User: Which surface of the target, a bacterial VOC family protein, does this 71-residue minibinder cover?

Target sequence: MTCRRCYHEPVPSRPRHLGLRHVALHVRAFDATRRFYVDLLGFRVEWEPDGDNVYLTSGADNLALHRAPSDAAARETALDHVGILVREADDVDAWAAYLRAQGVALHGEPRTHRDGARSFYIDDPDGNRVQIIHHPPISGR

Starting binder: QRKLTLPELKAKAARLQAEVRRLKKLEKETKSGKLKRRYRRARKRVDKQVPKTYDQIGEARLPKVFAKLDQ

The two are predicted to dock like this:
């Protein structure tokens, strides 16, 4: 066997992953945004090392909130929204009714799209767009 | 004392953030150790006001059931 085969470094197999389950947001209105996700949306605090950082979960995810630097001038421009999955399409309507009762402004009524997804949008106190969505390919069918 | 409106709070936050950037530049560029320390102290005071002002903005955006603006 010649070393010519040894000059080929094999391409590594693509490793596995568990999908996109972690999002980190820089937030300016840290305290209000933390209460929005914890008290209004029901996330649990997984870890809160200090007054500027918190890591939230709903079981299989991790949403980090980091207080934005005081000299930050840029507005959110690249992230359009984050989606919070619900198990069934009717859960979308239950969330809309709940959030309306809490005084939250919705961006339109819940809608069912041609792909079967049902969703609506709200904004968190820092202006991040949040979608409540039943998404058939990944919600527990 | 009159409470600031949401637009007034946003304008205040913008002014405070600009002041932080200005003081950071002065602190970096000043060669006198005494003046540099004075700029750093001033910057740190303004630094603390920025998150407080944004917390007020966020409180104004929360549903009333969660707002802390009325004592």
């Amino acid at each position: 066997m010649t070393c010519r085969r040894c000059y080929h470094e094999p391409v590594p197999s693509r490793p596995r992953h568990l999908g996109l389950r972690h999002v980190a947001l820089h937030v300016r209105a840290f305290d209000a945004t933390r209460r929005f996700y914890v008290d209004l949306l029901g996330f649990r605090v997984e870890w809160e090392p200090d007054g500027d950082n918190v890591y939230l979960t709903s079981g299989a995810d991790n949403l980090a909130l980091h207080r934005a630097p005081s000299d930050a001038a840029a507005r959110e421009t690249a992230l359009d929204h984050v989606g919070i999955l619900v198990r069934e399409a009717d859960d979308v309507d239950a969330w809309a009714a709940y959030l309306r009762a809490q005084g939250v402004a919705l961006h339109g009524e819940p809608r069912t799209h041609r792909d079967g997804a049902r969703s609506f949008y709200i904004d968190d106190p820092d202006g991040n767009r949040v979608q409540i969505i039943h998404h058939p390919p990944i919600s527990g069918r | 004392q009159r409470k600031l409106t949401l637009p007034e709070l946003k304008a205040k936050a913008a002014r405070l953030q600009a002041e932080v950037r200005r003081l950071k530049k002065l602190e970096k560029e000043t060669k006198s150790g005494k003046l540099k320390r004075r700029y750093r102290r001033a910057r740190k005071r303004v630094d603390k006001q920025v998150p407080k002002t944004y917390d007020q903005i966020g409180e104004a955006r929360l549903p009333k059931v969660f707002a802390k603006l009325d004592q």

Reply: It covers the target's S70–A72 loop, the stretch from R28 to L40, which is mostly helical, and the neighbouring residues Q102, G103 and P125. Binder helix 1 meets the S70 loop, helix 2 runs from there past target D31 to P125, and a short loop and helix 3 lie over the area around target F36.

All structures and binding changes here come from computation, not experiment. Each candidate is made from and compared with the template, the best design so far.

User: Gain, loss or no change from V65I?

Reply: Essentially no change is predicted, so the template stays. In binder helix 3, valine and isoleucine both only graze target Q102, and the extra carbon finds no new partner.

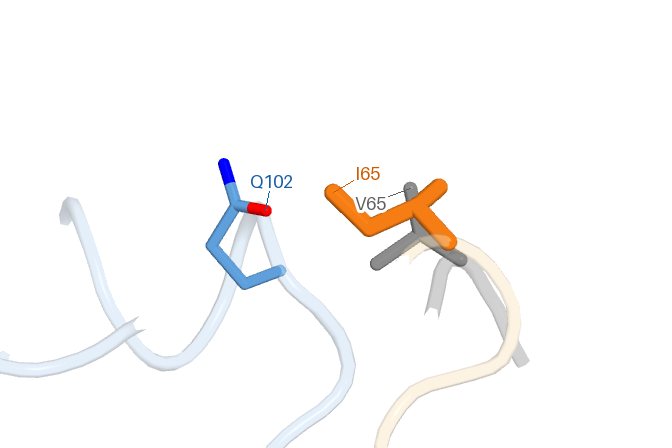
V65I beside target Q102, with the old side chain in gray, the new one in orange and the target in blue. Throughout, dashed lines are the polar contacts of just the one model drawn; a bond that most other predictions lack is treated as absent in the text.

User: I'm thinking about D55A with G58V. Worth it?

Reply: Probably not; binding is predicted to fall steeply, and neither is kept. In helix 2, binder D55 forms a salt bridge with target R67, while binder G58 skims target A29, A32 and P125. The candidate cannot be placed reliably on the target. Lost polar contacts or crowding by the branched valine could be responsible.

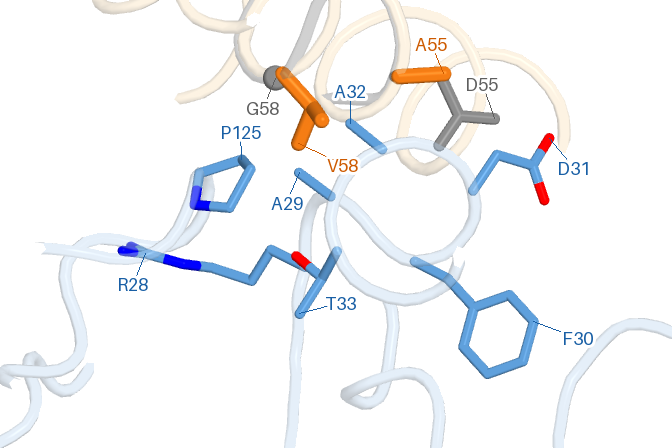
D55A and G58V laid onto the template's pose, near target R28–T33 and P125.

User: Does K68Q leave binding unchanged?

Reply: Yes, predicted binding is about the same, and K68 stays. This helix 3 lysine only brushes target R35, and glutamine makes no lasting contact, so there seems little to lose.

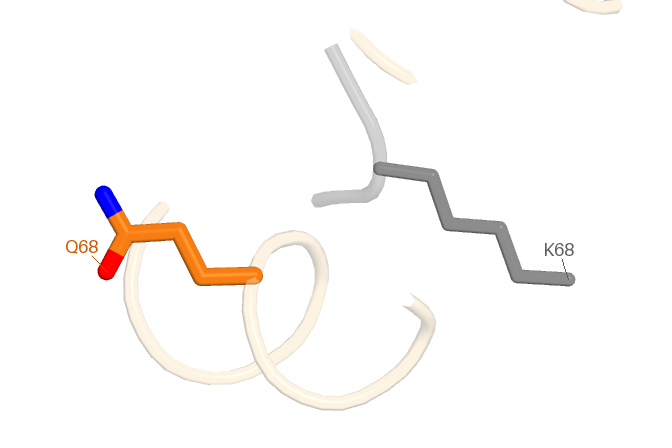
K68Q with the old binder laid onto the new pose and no target residue close enough to draw.

User: Is the G58A candidate a poorer binder than the template?

Reply: No, it is predicted to be far better, and it becomes the template. Where glycine hardly reaches the target, alanine rests against P125. A methyl group plausibly fills a small gap, and alanine also favors a helix more than glycine does.

Nearby contacts shift too. Binder D55 gains a hydrogen bond to the backbone of target A32, and binder Y54 and K64 meet target A29 and G103 respectively, while binder R61, L62 and P63 lose some packing.

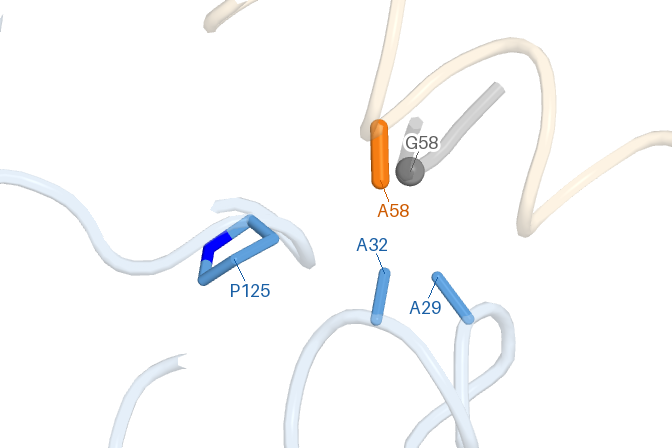
G58A with target A29, A32 and P125.

User: Assess whether Y54F damages binding.

Reply: It doesn't; predicted binding is stable, and the template is unchanged. Removing the hydroxyl in helix 2 costs a hydrogen bond to target R28, but the ring still lies against target R28 and A29, and binder D55 gains a hydrogen bond to the backbone of target F30. The hydroxyl appears dispensable.

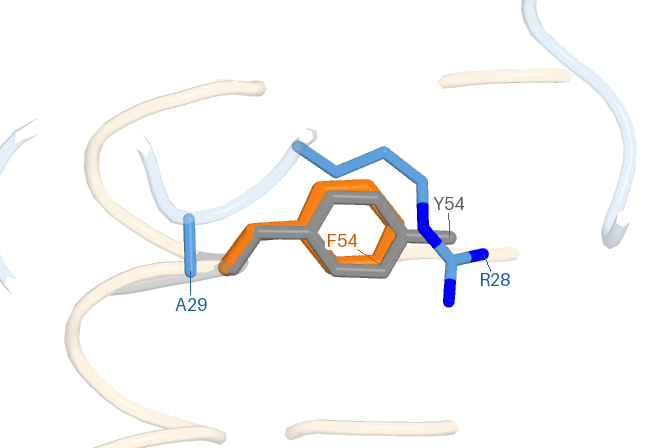
Y54F with target R28 and A29.

User: Can you tell me whether A58I damages the interface?

Reply: Yes, binding is expected to suffer badly, so A58 stays. Alanine fits against target P125, whereas isoleucine yields no trustworthy complex. Helix 2 probably passes too close to the target here for a large, branched side chain.

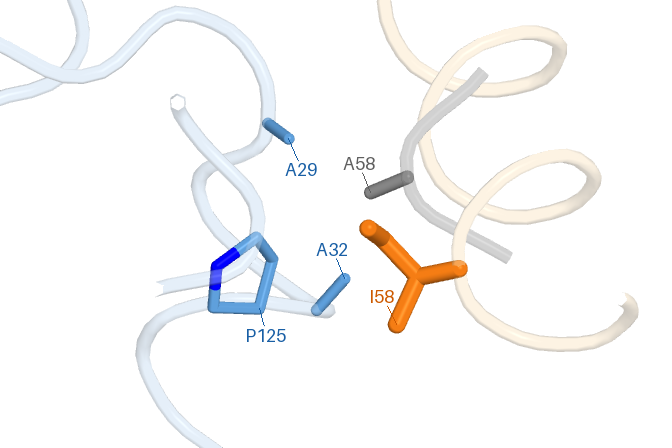
A58I with target A29, A32 and P125.

User: Gain, loss or no change from D47P, V50M, F66L and L69I together?

Reply: A large predicted loss, and all are dropped. In the template, binder D47 and V50 lie by target S70, binder F66 sits on target A32, R35 and P125, and binder L69 on target R35 and D39. No dependable binding mode remains. Proline may distort helix 2 and leucine may underfill the ring's site, but the effects cannot be separated.

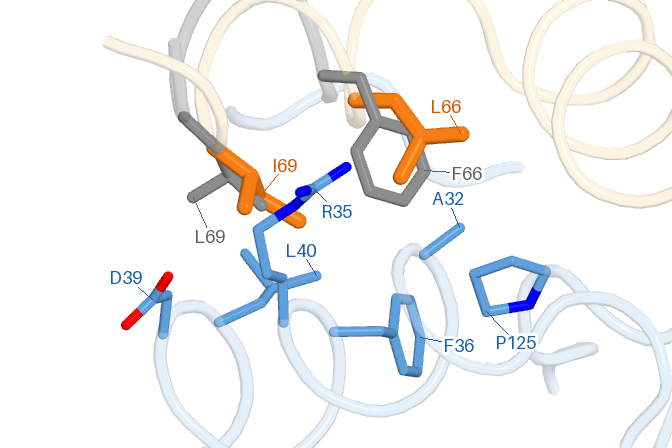
F66L and L69I with target A32, R35, D39 and P125.

User: I'm considering D55N. Worth it?

Reply: Not for binding; no real change is expected, and D55 stays. Asparagine keeps the hydrogen bonds to the backbone of target D31 and A32, and replaces the like-charge pairing with D31 by a hydrogen bond. That relief brings no evident benefit, suggesting that the backbone bonds matter more than the charge.

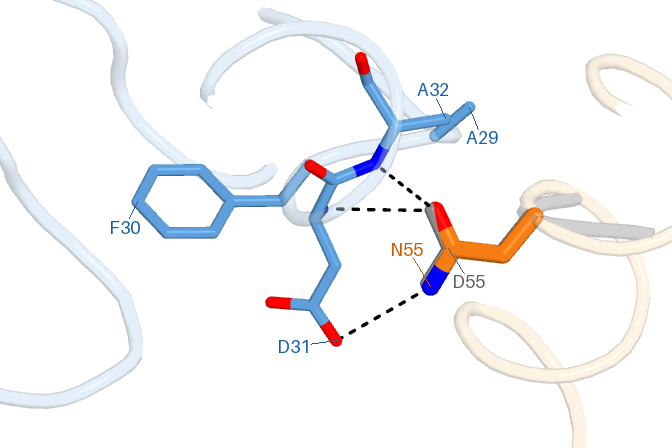
D55N with target A29, F30, D31 and A32.

User: Does combining A58I, R61Q, L62I and K68W leave binding unchanged?

Reply: No, predicted binding drops sharply, and the template stands. Binder R61 and K68 hydrogen-bond to the backbone of target P125 and A101 respectively, and binder L62 touches target F36 and P125. The candidate has no reliable placement. A58I is very harmful alone and may be sufficient, so little can be said about the others.

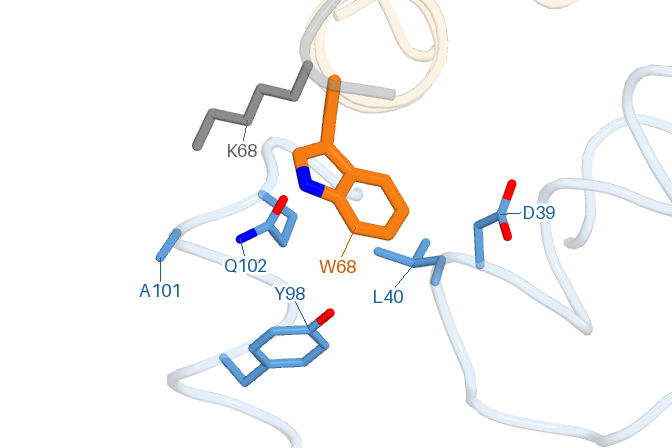
K68W with target D39, L40, Y98, A101 and Q102.

User: Is the F66D candidate a poorer binder than the template?

Reply: Yes, far poorer in the prediction, and it is discarded. The helix 3 ring nestles among target A32, R35 and P125; with aspartate, no convincing complex forms. Although R35 offers an opposite charge, this site seems to need nonpolar bulk.

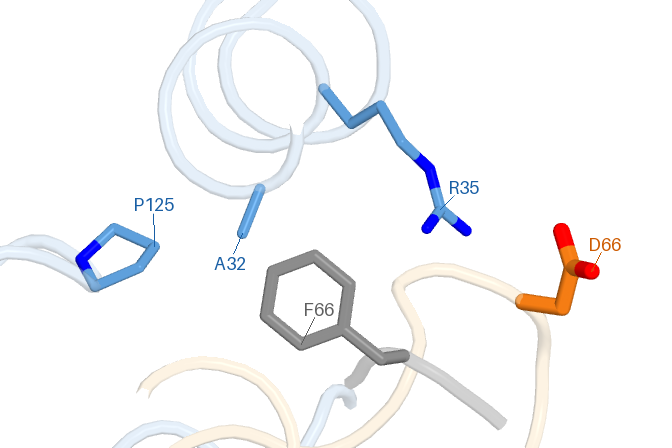
F66D laid onto the template's pose, with target A32, R35 and P125.

User: Assess whether L69W damages binding.

Reply: It does; predicted binding suffers, so L69 stays. This helix 3 leucine leans on target R35 and D39, and tryptophan reaches target F36 and L40 as well. The broader contact does not explain the decline. The bulky ring may shift the helix, since binder V65 moves from target G103 to Q102 and binder K68 loses its bond to target A101.

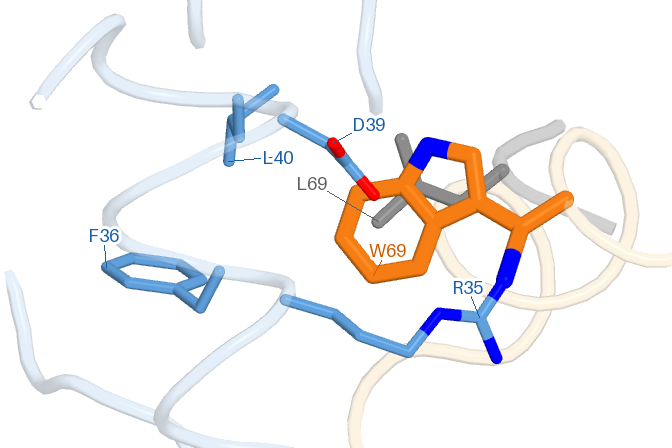
L69W with target R35, F36, D39 and L40.

User: Could you tell me whether D55K with D70H damages the interface?

Reply: Yes, binding is expected to suffer greatly, and neither is kept. Lysine might seem a match for target D31, yet it holds no stable contact and forfeits the bonds to the target backbone. In helix 3, histidine replaces a salt bridge to target R35 with a glancing touch. Either loss could contribute.

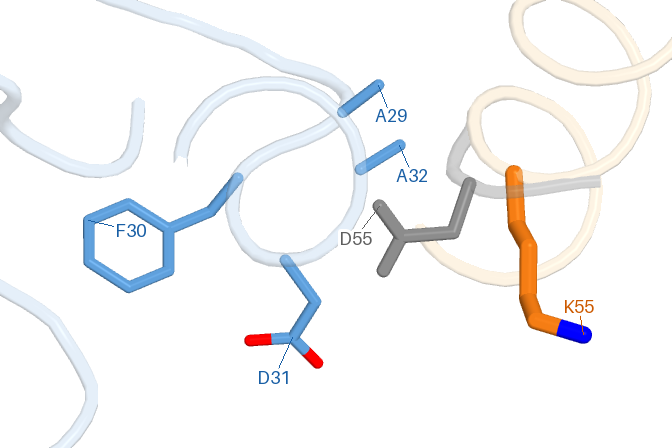
D55K with target A29, F30, D31 and A32.

User: Gain, loss or no change from L62F?

Reply: A predicted gain, making this the template. In the loop between binder helices 2 and 3, phenylalanine keeps leucine's contacts with target F36 and P125 and extends to D124. A flat ring probably covers this aromatic and proline surface more fully.

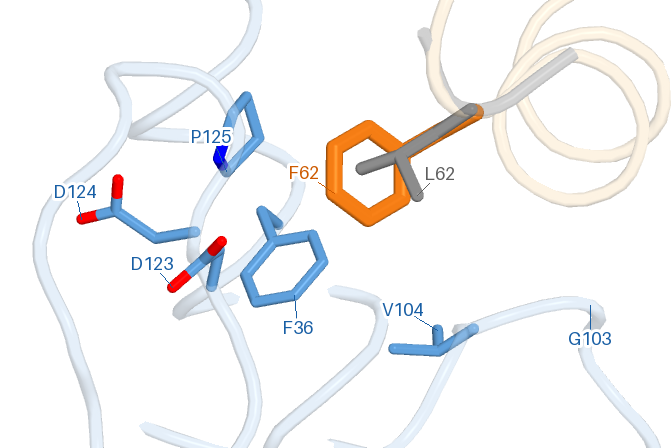
L62F with target F36, D124 and P125.

User: I'm thinking about F66L on its own. Worth it?

Reply: Probably not; binding is predicted to fall a long way, so F66 stays. Leucine still touches target A32 but loses R35 and P125. Binder K64 also leaves target G103, and binder L69 loses a backbone hydrogen bond to target R35. Being hydrophobic is apparently insufficient without the ring's reach and shape.

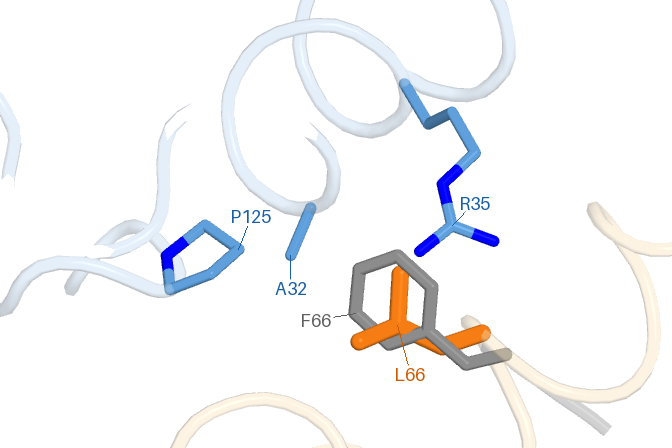
F66L with target A32, R35 and P125.

User: Does D47E with Y54F leave binding unchanged?

Reply: No, predicted binding goes up, and both enter the template. Binder D47 bonds to target S70 through its backbone, whereas the longer glutamate both hydrogen-bonds to S70 and packs against it. Binder F54 keeps the ring contacts with target R28 and A29. In helix 1, Q17 gains packing with target D71 while V20 leaves target S70. Y54F alone is neutral on an earlier template, but D47E is untested alone, so the gain belongs to the pair.

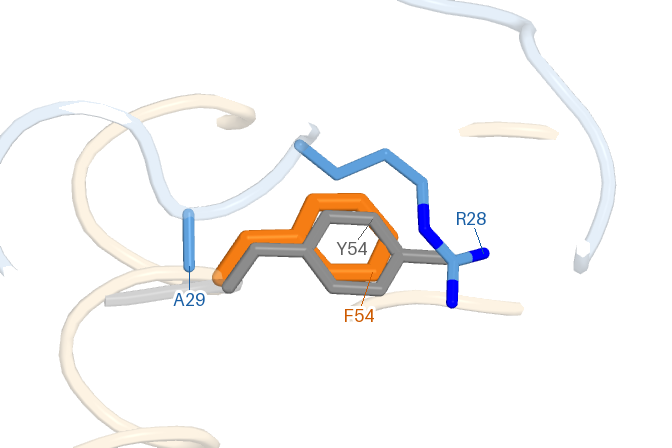
Y54F beside target R28 and A29.

User: Is the candidate with P51D, V65I, F66V and L69Y a poorer binder than the template?

Reply: Yes, it is predicted to be much poorer and is set aside. Binder D51 gains a salt bridge to target R67, and binder I65 still meets target L40. However, binder V66 only grazes target R35, binder Y69 has no lasting contact, and binder D70 loses its salt bridge. Removing the F66 ring is a plausible cause, given the single mutations there, though the others may contribute.

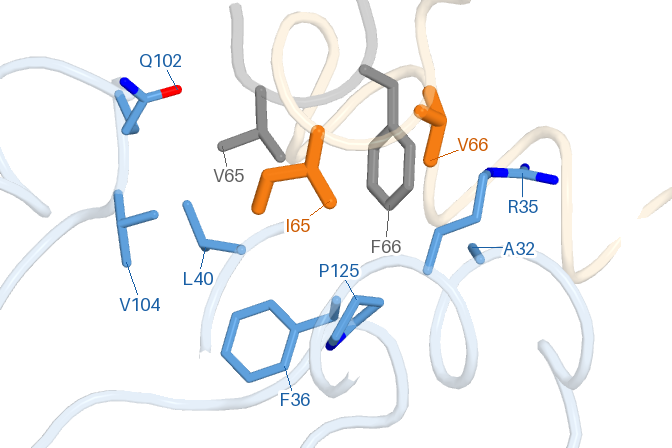
V65I and F66V with target A32, R35, L40, Q102 and P125.

User: Assess whether R21L, D55W, A58G and R61N together damage binding.

Reply: They do; predicted binding suffers severely, and none is kept. Binder R21, D55 and R61 hydrogen-bond to the target backbone at D71, F30–A32 and P125 respectively, and binder A58 packs against target P125. The candidate finds no credible position. It undoes the helpful alanine and changes those polar side chains at once, so no single cause can be assigned.

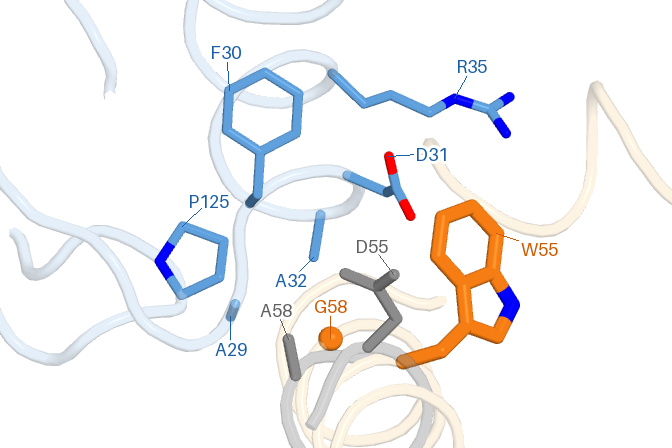
D55W and A58G with target A29–A32, R35 and P125.

User: Would you be able to tell me whether R37K, E47D, P51A and R61K damage the interface?

Reply: They are expected to benefit binding, and all are carried forward. All lie in binder helix 2. Position 37 has no steady contact either way, and D47 holds target S70 as glutamate does. Binder A51 and K61 only brush target R67 and P125, giving up packing and a hydrogen bond respectively. These contacts do not explain the gain. Replacing proline may steady the helix, but no candidate isolates that.

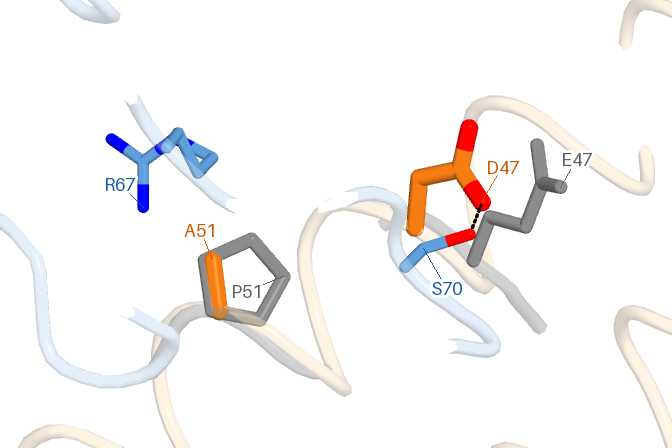
E47D and P51A with target R67 and S70.

User: Which design comes out best overall?

Reply: That last candidate, which is predicted to bind far better than the start and has a confidently modelled interface. It carries R37K, P51A, Y54F, G58A, R61K and L62F, with position 47 back at aspartate.

Final binder: QRKLTLPELKAKAARLQAEVRRLKKLEKETKSGKLKKRYRRARKRVDKQVAKTFDQIAEAKFPKVFAKLDQ

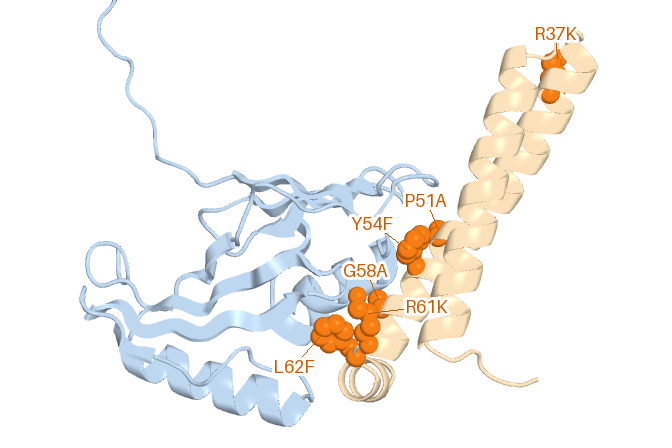
The whole final complex, with the target in pale blue, the binder in pale orange and side chains that differ from the start as orange spheres.

User: What does this target want from a binder?

Reply: The predictions favor closely fitted nonpolar side chains around target P125: a small alanine at binder position 58, a phenylalanine at 62 reaching target F36, and another at 66 spanning target A32 and R35.

Around that core, they favor aspartate or asparagine at binder position 55 to bond with the backbone of target D31 and A32, and accept either phenylalanine or tyrosine at 54 against target R28 and A29. At one end, binder L69 and D70 engage target R35 through packing and a salt bridge. At the other, binder Q17, R21, K24 and an acidic residue at 47 make polar contacts with the target's S70–A72 loop, though their individual contributions are untested.

The predictions argue against glycine or a bulky branched residue at binder position 58, losing the ring at 66, and tryptophan at 69. Giving up the hydrogen bonds at 55 also looks risky, although that evidence comes only from combined mutations.